# Changing a minibinder against an actinomycete protease

The target is a protease from Actinomycetes.

Target sequence: MTRTLVAGIGNIFLGDDGFGVETARRLAGGRLPEHVEVADIGVRGVHLAYQLLDGYDTLVLVDATARGEAPGTLYVIEYDGPGADPGAVPAIDGHRMTPDTVLALLDTLCAGTGGRPPRRTLIVGCEPASVEEGIGLSPPVSDAVPEAVRLIEELLRDGEPSTAPAGAAEAPPAR

Starting binder sequence: PSFKERRKEILRNLVDAFKYLIKQIEKNGLLSEEEIDEVRIEFEKLVLEAIKVDTDEELDKVVEKMKKIIKELKALQ

Here is the predicted structure of the unmutated complex.
């Protein structure tokens, strides 16, 4: 049976940096396929890397992603594996880890323990308007959460797809 | 087998044992969520430490700490 983890990343106390956690919480509150697990990771990137040693086939990371587009723009990025950031062991100092740093740590853990990383990793991102201190999403990012949930649900239902290519500019914004 | 291969097998076994015990502890409500998070952080740091060492002596010291955690978790059962 294939296993999928959807992981919400970010600091809910820093405005739109809470996008990933809020999207994951909303997804968890709905009906999920049997093979899908949802995790509210927040800022605990080391724990996420350790959890991934349980053997998931697909990982979906949900995180605020600044790329210079309009706030609320959604992205789907396919991670290409260790070659994209062949890692030195990242320095871990208690700071919030980015998806790239979590995945680099996971590669180190897999090499050191005999674990296996997911076969497919997707990052679902949203362009933030503000990451200043405060609880709650800005209007454009808040409006994007339901769209992100639907996008993730579609990705999970489509299953073993397609040969669609990965890339930052690939997914159009959900409108 | 090489040092790296022996380390890999040892760490895999300890990680598997730890994850199993945490699942049992969660299922049975034997520790609070806070207590579980604390022990996970401690164990996870030890795994990373064990990956970075270069000698059997260094590995043994880290593994003893990991085994102590596992023994303490077993004692809660």
């Amino acid at each position: 049976m294939t296993r999928t983890l959807v992981a919400g990343i970010g600091n809910i106390f820093l405005g739109d940096d809470g996008f990933g956690v809020e999207t994951a919480r909303r997804l968890a509150g709905g009906r999920l396929p049997e093979h899908v697990e949802v995790a509210d990771i927040g800022v605990r990137g080391v724990h996420l890397a350790y959890q991934l040693l349980d053997g998931y086939d697909t990982l979906v990371l949900v995180d605020a992603t600044a790329r210079g587009e309009a706030p609320g723009t959604l992205y789907v990025i396919e991670y290409d594996g260790p070659g994209a950031d062949p890692g030195a062991v990242p320095a871990i100092d208690g700071h919030r880890m980015t998806p790239d740093t979590v995945l680099a740590l996971l590669d180190t853990l897999c090499a050191g323990t005999g674990g296996r990383p997911p076969r497919r990793t997707l990052i679902v991102g949203c362009e933030p308007a503000s990451v200043e201190e405060g609880i709650g999403l800005s209007p454009p990012v808040s409006d994007a959460v339901p769209e992100a949930v639907r996008l993730i649900e579609e990705l999970l239902r489509d299953g073993e797809p397609s040969t669609a290519p990965a890339g930052a500019a690939e997914a159009p914004p959900a409108r | 087998p090489s040092f790296k291969e022996r380390r890999k097998e040892i760490l895999r076994n300890l990680v598997d044992a730890f994850k199993y015990l945490i699942k049992q502890i969660e299922k049975n409500g034997l520790l609070s969520e806070e207590e579980i998070d604390e022990v996970r952080i401690e164990f996870e740091k030890l795994v990373l430490e064990a990956i970075k060492v270069d000698t059997d002596e260094e590995l043994d010291k880290v593994v003893e700490k990991m085994k102590k955690i596992i023994k303490e978790l077993k004692a809660l059962q």

Every structure and binding effect described here is computed, and none has been measured.

## 1. Binder positions 15 and 19

I need a binder at least as good as the starting design. Does changing valine 15 to tryptophan and lysine 19 to phenylalanine clear that bar?

Prediction: No, it falls far short, with no reliable pose. At the start, Val15 grazes the target's Leu53 and Thr113, while Lys19 forms a salt bridge with target Asp54 and hydrogen-bonds to the backbone of Tyr50. Phenylalanine can do neither, though tryptophan's bulk may also matter. The start remains the working design.

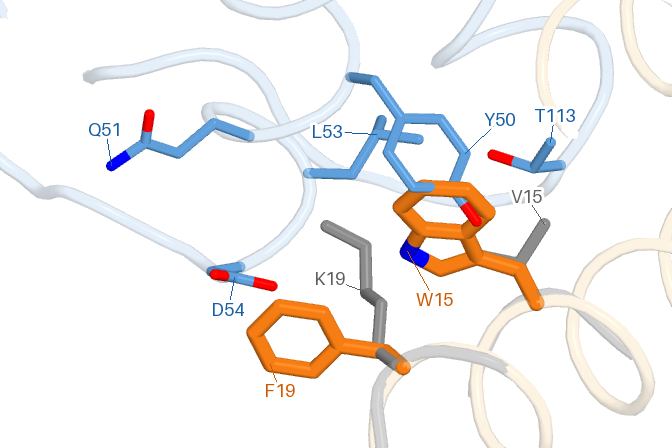
Valine 15 to tryptophan and lysine 19 to phenylalanine on the earlier pose near Tyr50, Leu53, Asp54 and Thr113, with old side chains gray, new ones orange and target residues blue. Each close-up shows one of several predicted models, with close polar atoms joined by dashes; some don't hold up in repeat predictions, and the text doesn't count them.

## 2. Binder positions 8 and 43

Would lysine 8 to arginine with phenylalanine 43 to arginine be a step backward?

Prediction: Yes, a long one, leaving placement uncertain. Lys8 rests against target residues Gly112 to Gly114, and arginine keeps its charge. Phe43 has no stable target contact, but a charge there might disturb the binder's own packing.

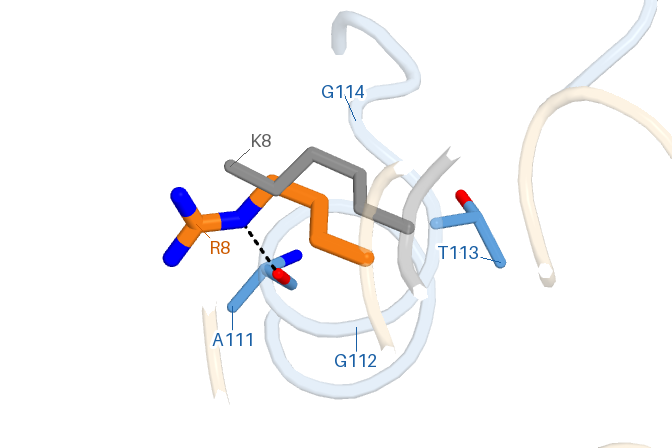
Lysine 8 to arginine beside target residues Ala111 to Gly114.

## 3. Binder positions 19, 43 and 47

Does the variant with lysine 19 to serine, phenylalanine 43 to methionine and valine 47 to alanine lose or gain affinity?

Prediction: It loses a great deal, and no dependable pose emerges. Serine cannot replace Lys19's salt bridge, and alanine offers less surface than Val47, which lies against the target's Tyr50. Any of the three changes could contribute.

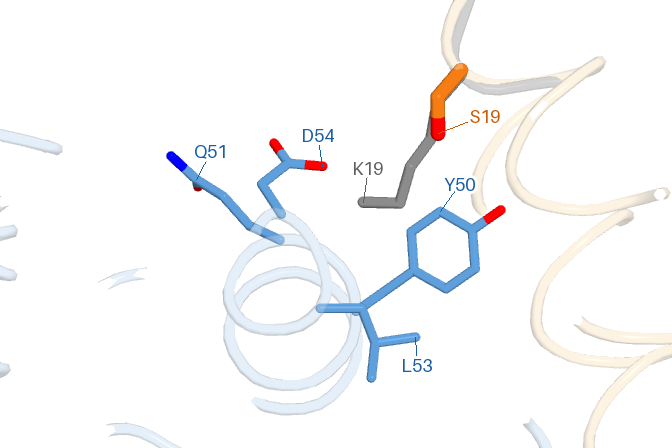
Lysine 19 to serine on the earlier pose, near target Tyr50 and Asp54.

## 4. Binder position 15

Might the valine 15 to tyrosine variant bind more poorly?

Prediction: Yes, far poorer binding is expected, with no trustworthy pose. Val15, on the first helix, only brushes the target's Leu53 and Thr113. Tyrosine fails alone where tryptophan failed in company, suggesting little room for a large ring.

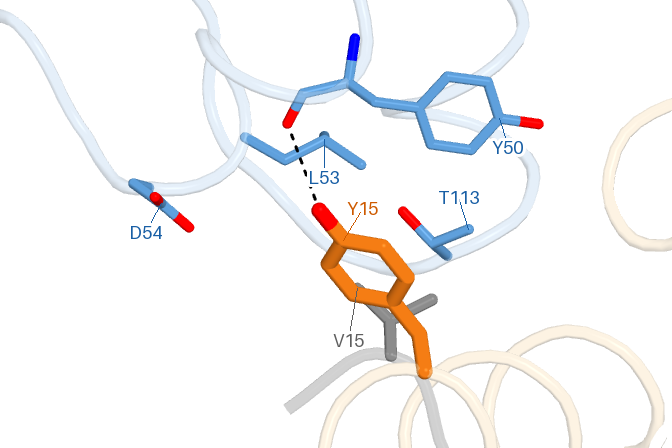
Valine 15 to tyrosine near target Tyr50, Leu53, Asp54 and Thr113.

## 5. Binder positions 19 and 43

Could lysine 19 to threonine with phenylalanine 43 to valine give a tighter hold?

Prediction: No, a much looser one, without a settled pose. Threonine is short and neutral, so it cannot pair with target Asp54 as Lys19 does. Shrinking Phe43 may separately loosen the binder's fold.

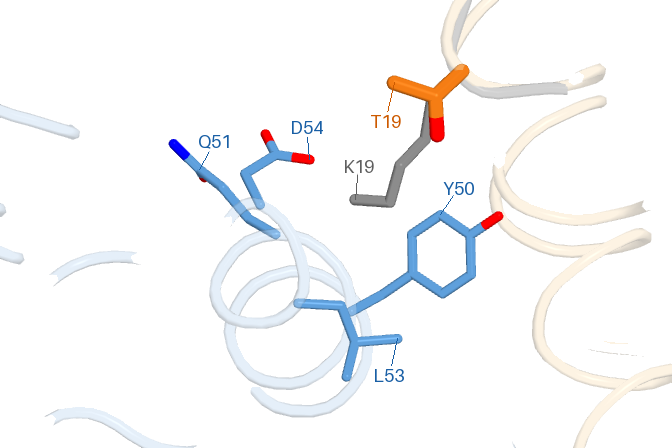
Lysine 19 to threonine on the earlier pose, near target Tyr50 and Asp54.

## 6. Binder positions 7, 19 and 51

How does the variant with arginine 7 to tyrosine, lysine 19 to tryptophan and isoleucine 51 to tryptophan fare?

Prediction: Far worse, and it cannot be placed reliably. Arg7 skims the target's Gly112, and Ile51 sits against Leu109 and Gly112. Three large rings may crowd the interface, and Lys19's charge is gone again.

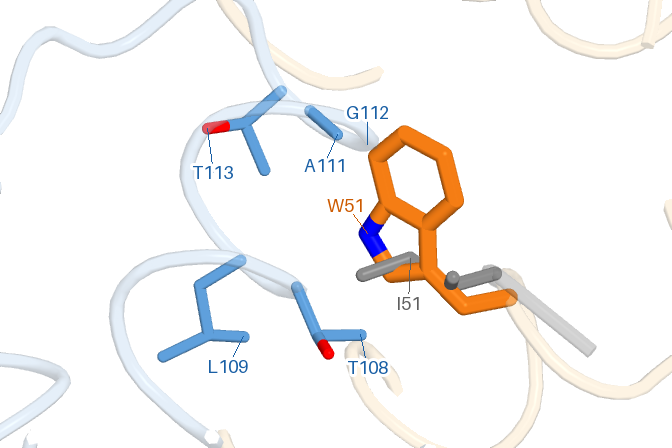
Isoleucine 51 to tryptophan on the earlier pose, near target Thr108, Leu109 and Gly112.

## 7. Binder positions 8 and 43

Does lysine 8 to glutamine with phenylalanine 43 to tyrosine at least match the working design?

Prediction: No, it falls short, and its pose is doubtful. Glutamine removes Lys8's charge beside the target's Gly112 to Gly114, while tyrosine adds a hydroxyl where Phe43 had no lasting target contact. The contacts do not reveal which matters.

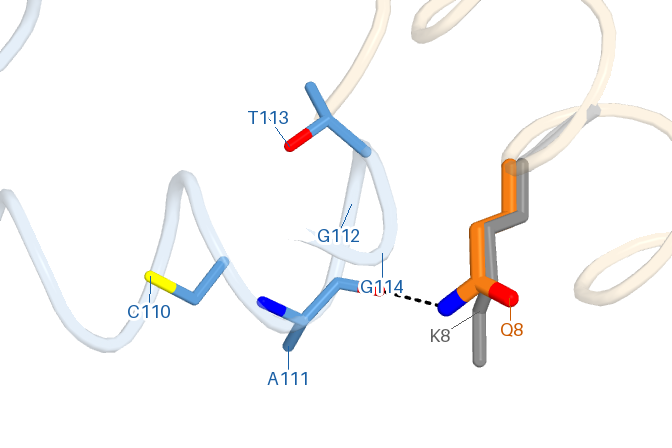
Lysine 8 to glutamine beside target residues Cys110 to Gly114.

## 8. Binder positions 40 and 48

Would arginine 40 to glutamate with leucine 48 to tyrosine set the binder back?

Prediction: No, it is a large step forward, and this becomes the working design. Arg40, on the second helix, simply leans on the target's His47. Glu40 hydrogen-bonds to His47, lies against it and Tyr50, and bonds to Tyr50 through its own backbone. Position 48 trades target Leu105 for Thr108.

The binder also shifts. Its Leu11 now meets target Gly112, and its Arg12 hydrogen-bonds to the backbone of Thr113. Meanwhile binder Glu44 leaves His47 and Tyr50, and Ile51 leaves Leu109.

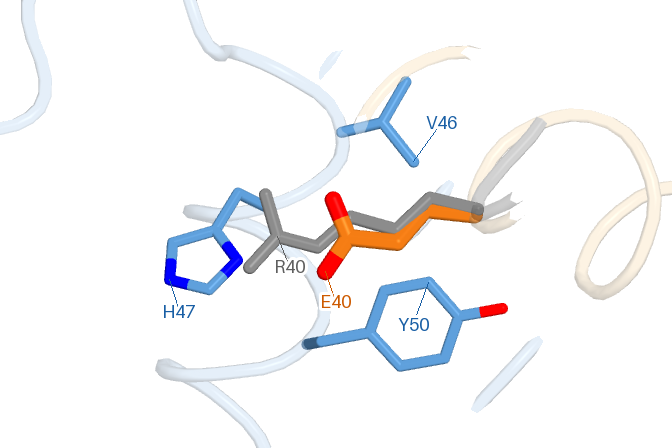
Arginine 40 to glutamate near target Val46, His47 and Tyr50, with the old binder laid onto the new pose.

## 9. Binder position 40

Is affinity lost or gained by changing glutamate 40 back to arginine?

Prediction: Much is lost, along with any reliable pose. This isolates Glu40: keeping Tyr48 is not enough. Glutamate probably suits the spot because it can accept a hydrogen bond from the target's His47, whereas arginine brings a positive charge near target Arg44.

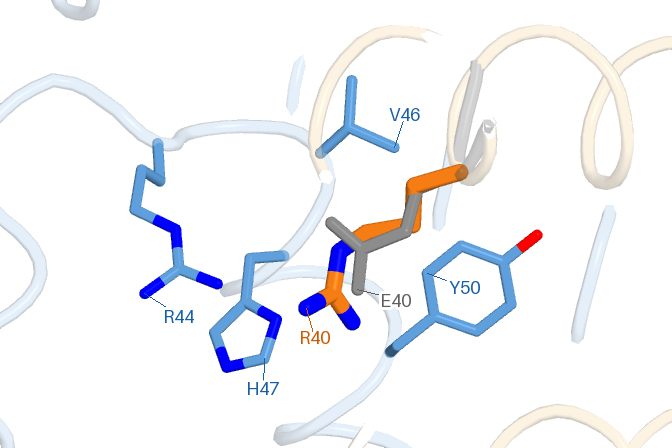
Glutamate 40 to arginine on the earlier pose, near target Arg44, His47 and Tyr50.

## 10. Binder positions 8 and 47

Should we expect poorer binding from lysine 8 to glutamine with valine 47 to threonine?

Prediction: Yes, far poorer, with placement unresolved. Lys8 touches the target's Thr113 and Gly114, and Val47 now nestles against Thr108 and Leu109. Threonine keeps valine's shape but puts a hydroxyl on a largely nonpolar patch. Glutamine 8 also appeared in an earlier setback, so either may be responsible.

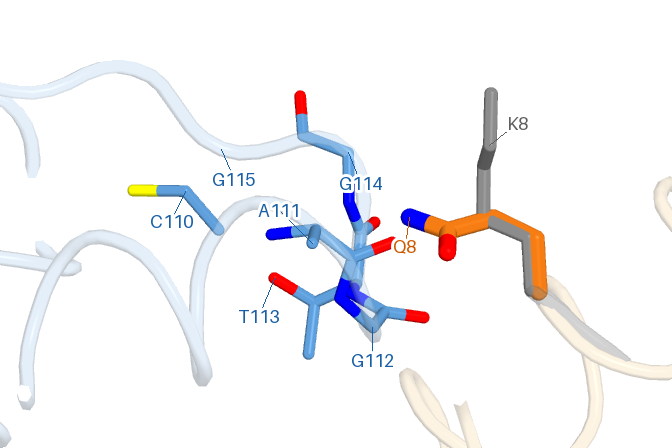
Lysine 8 to glutamine on the earlier pose, near target Thr113 and Gly114.

## 11. Binder position 51

Could isoleucine 51 to asparagine tighten the binder's hold?

Prediction: Yes, the hold is tighter, and the change is carried forward. Ile51 rests on the target's Thr108 and Ala111, whereas Asn51 hydrogen-bonds to the backbone of Thr108. Backbone oxygens near the end of a helix are often available, which may explain why an amide suits this place. Elsewhere, binder Glu33 and Asp37 gain salt bridges with target Arg44, while Glu44 leaves Thr108.

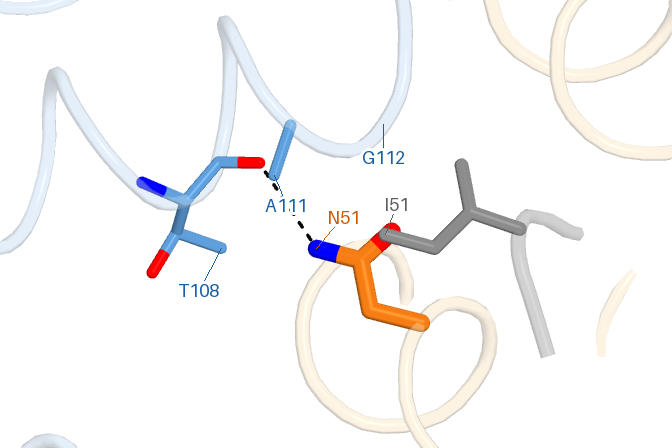
Isoleucine 51 to asparagine beside target Thr108, Ala111 and Gly112.

## 12. Binder positions 26, 41 and 45

How do glutamate 26 to asparagine, isoleucine 41 to phenylalanine and lysine 45 to glutamate fare together?

Prediction: Far worse, with no convincing pose. Glu26 lies at the fringe of the target's Arg44 and His47, Ile41 fits against Val46 and Ile92, and Lys45 also touches Ile92. The ring may be too bulky, or the new acid at 45 may be repelled by target Asp93.

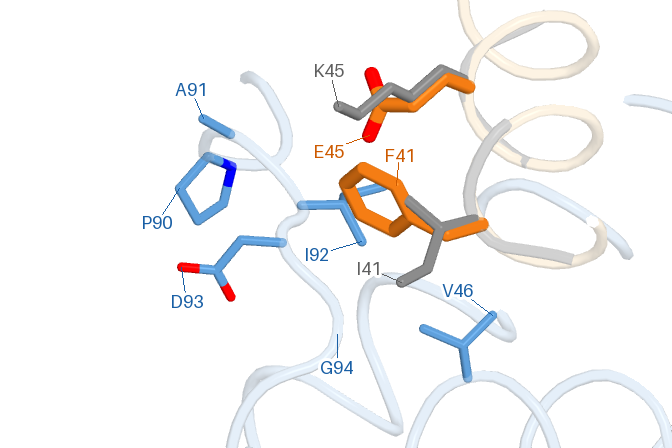
Isoleucine 41 to phenylalanine and lysine 45 to glutamate on the earlier pose, near target Val46, Ile92 and Asp93.

## 13. Binder position 7

Is the arginine 7 to glutamine variant at least as good as the working design?

Prediction: No, it falls well short. Both side chains merely graze the target's Gly112, so the local contacts do not explain the drop. Along the same helix, however, binder Lys8 loses Thr113 and Gly114, and Lys19 loses its bond to the Tyr50 backbone, hinting at an indirect effect.

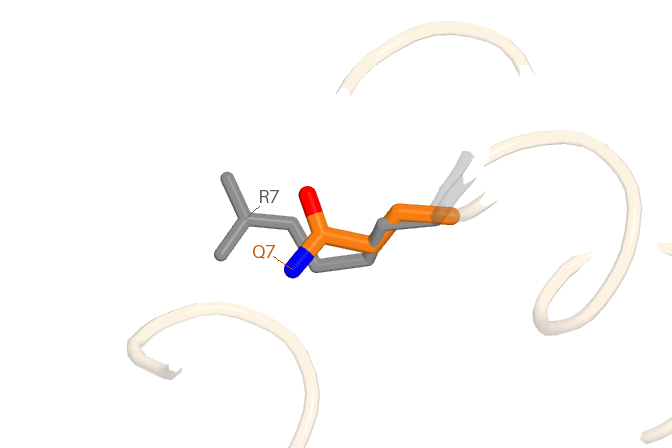
Arginine 7 to glutamine, with no target residue close enough to be drawn.

## 14. Binder positions 11, 12 and 45

Would leucine 11 to proline, arginine 12 to lysine and lysine 45 to tyrosine be a step backward?

Prediction: Yes, a big one, leaving the pose undetermined. All three original residues touch the target: Leu11 at Gly112, Arg12 at Thr113 and Lys45 at Ile92. Proline tends to break helices, making it a likely but unproven cause.

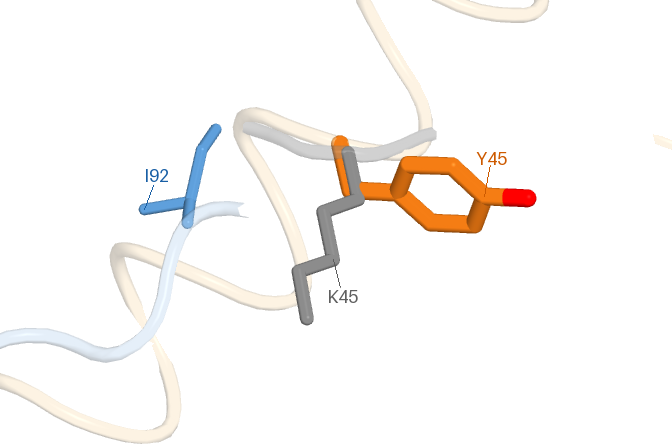
Lysine 45 to tyrosine on the earlier pose, near target Ile92.

## 15. Binder position 41

Does isoleucine 41 to methionine lose or gain affinity?

Prediction: Neither, to any clear degree. Met41 keeps the target's Val46 and swaps Ile92 for Leu105, while binder Glu40 picks up Val46 and Glu44 regains Thr108. One nonpolar contact seems about as useful as the other. The working design keeps isoleucine.

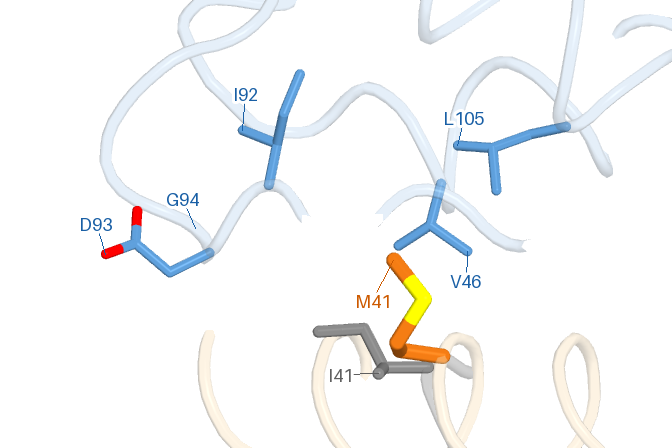
Isoleucine 41 to methionine near target Val46, Ile92 and Leu105.

## 16. Binder positions 33, 44 and 54

Might glutamate 33 to methionine, glutamate 44 to valine and aspartate 54 to lysine weaken binding?

Prediction: No, this variant should bind better, and it becomes the working design. Met33 stays against the target's Arg44 without the salt bridge. Val44 keeps Leu105, Leu109 and a bond from its own backbone to Tyr50, but drops Ile92. The binder's loop position 54 has no stable target contact either way.

Removing a charge from between two leucines plausibly helps, though no change is isolated. Binder Asp37 and Glu40 also gain target Val46, and Lys45 bonds to the Pro90 backbone. Binder Lys19 loses Leu53, and Lys23 loses its salt bridge with target Asp54.

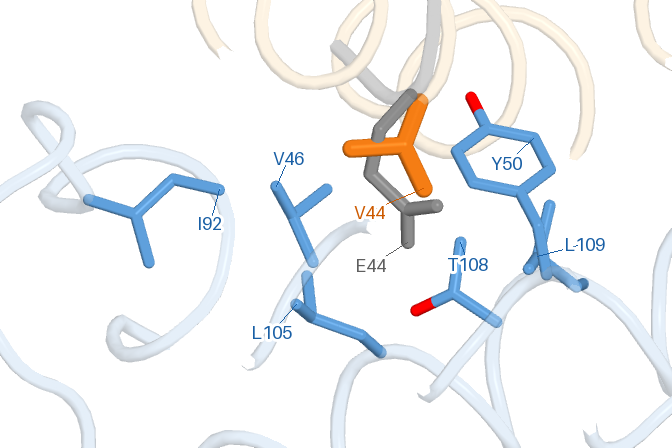
Glutamate 44 to valine among target Tyr50, Ile92, Leu105 and Leu109.

## 17. Binder positions 7, 8 and 19

Could arginine 7 to lysine, lysine 8 to arginine and lysine 19 to arginine give a firmer grip?

Prediction: No, the grip stays similar, and the working design stands. Lys7 loses a faint touch on the target's Gly112, and Arg8 keeps Thr113 and Gly114. Arg19 preserves the links to Tyr50 and Asp54 and adds Leu53. Retaining all three positive charges may be why the swaps are tolerated.

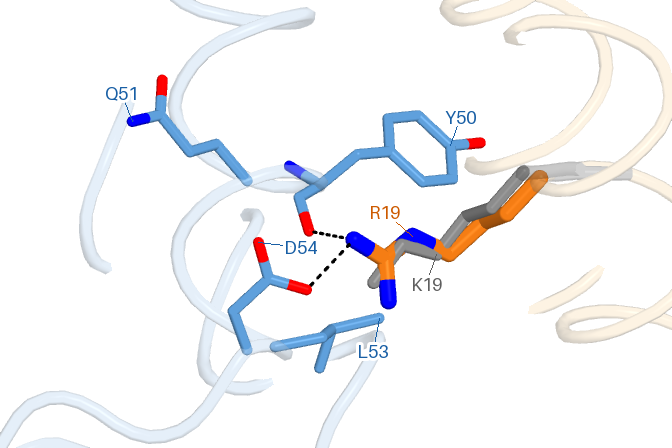
Lysine 19 to arginine near target Tyr50, Leu53 and Asp54.

## 18. Binder positions 18 and 51

How does phenylalanine 18 to leucine with asparagine 51 to isoleucine compare with the working design?

Prediction: It fares worse and is set aside. Leu18 still meets the target's Tyr50. Ile51 touches Thr108 and Gly112 but cannot make Asn51's hydrogen bonds to their backbones. Binder Val15 and Val44 gain contacts, while Asp37 and Glu40 lose target Val46 and Lys45 loses its bond to Pro90. This fits variant 11's preference for asparagine, although Leu18 may contribute.

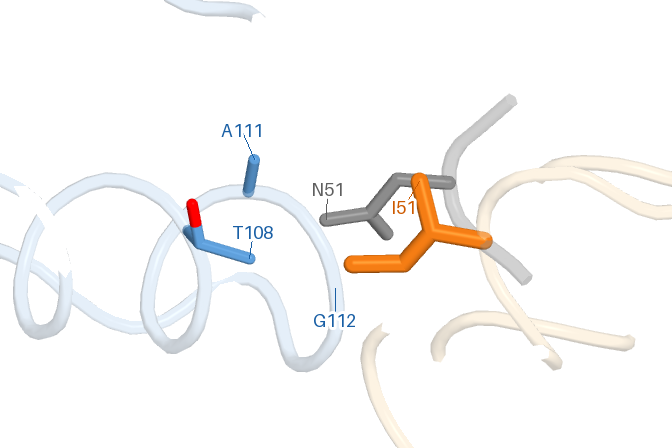
Asparagine 51 to isoleucine beside target Thr108, Ala111 and Gly112.

## What this target wants from a binder

The best design is variant 16, predicted to bind far better than the start, with a confidently modelled interface. It carries Met33, Glu40, Val44, Tyr48, Asn51 and Lys54.

Final binder sequence: PSFKERRKEILRNLVDAFKYLIKQIEKNGLLSMEEIDEVEIEFVKLVYEANKVKTDEELDKVVEKMKKIIKELKALQ

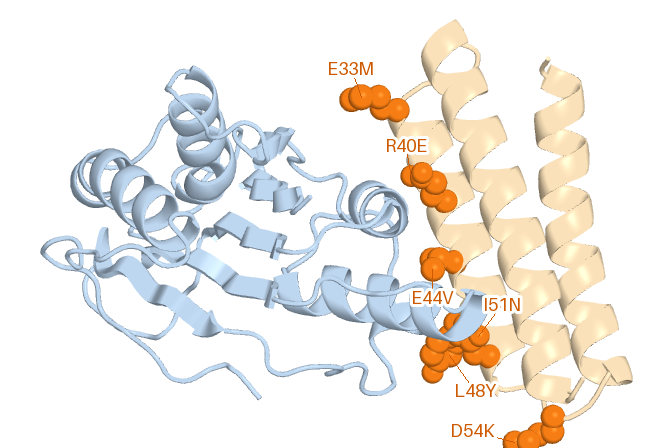
The final complex, with the target pale blue, the binder pale orange and side chains that differ from the start as orange spheres.

The predictions most clearly favor two polar residues on the binder's second helix: Glu40, bonding to target His47, and Asn51, bonding to the backbone of Thr108 and Gly112. Between them, modest nonpolar side chains at 41, 44 and 47 cover the target's Val46, Ile92, Leu105 and Leu109. Binder Lys45 and Tyr48 meet the region around Pro90, while Glu26 and Asp37 pair with target Arg44.

On the first helix, the predictions favor lysine or arginine at 19, facing target Asp54, and retained positive charges at 7 and 8. A small Val15 fits against target Thr113, and Phe18 joins the second helix's Phe43 against Tyr50.

They disfavor tyrosine at 15, glutamine at 7, arginine at 40 and isoleucine at 51, each tested alone. Neutral residues at 19, replacements for Phe43 or Lys45, and proline at 11 also look risky, though that evidence comes only from combined changes.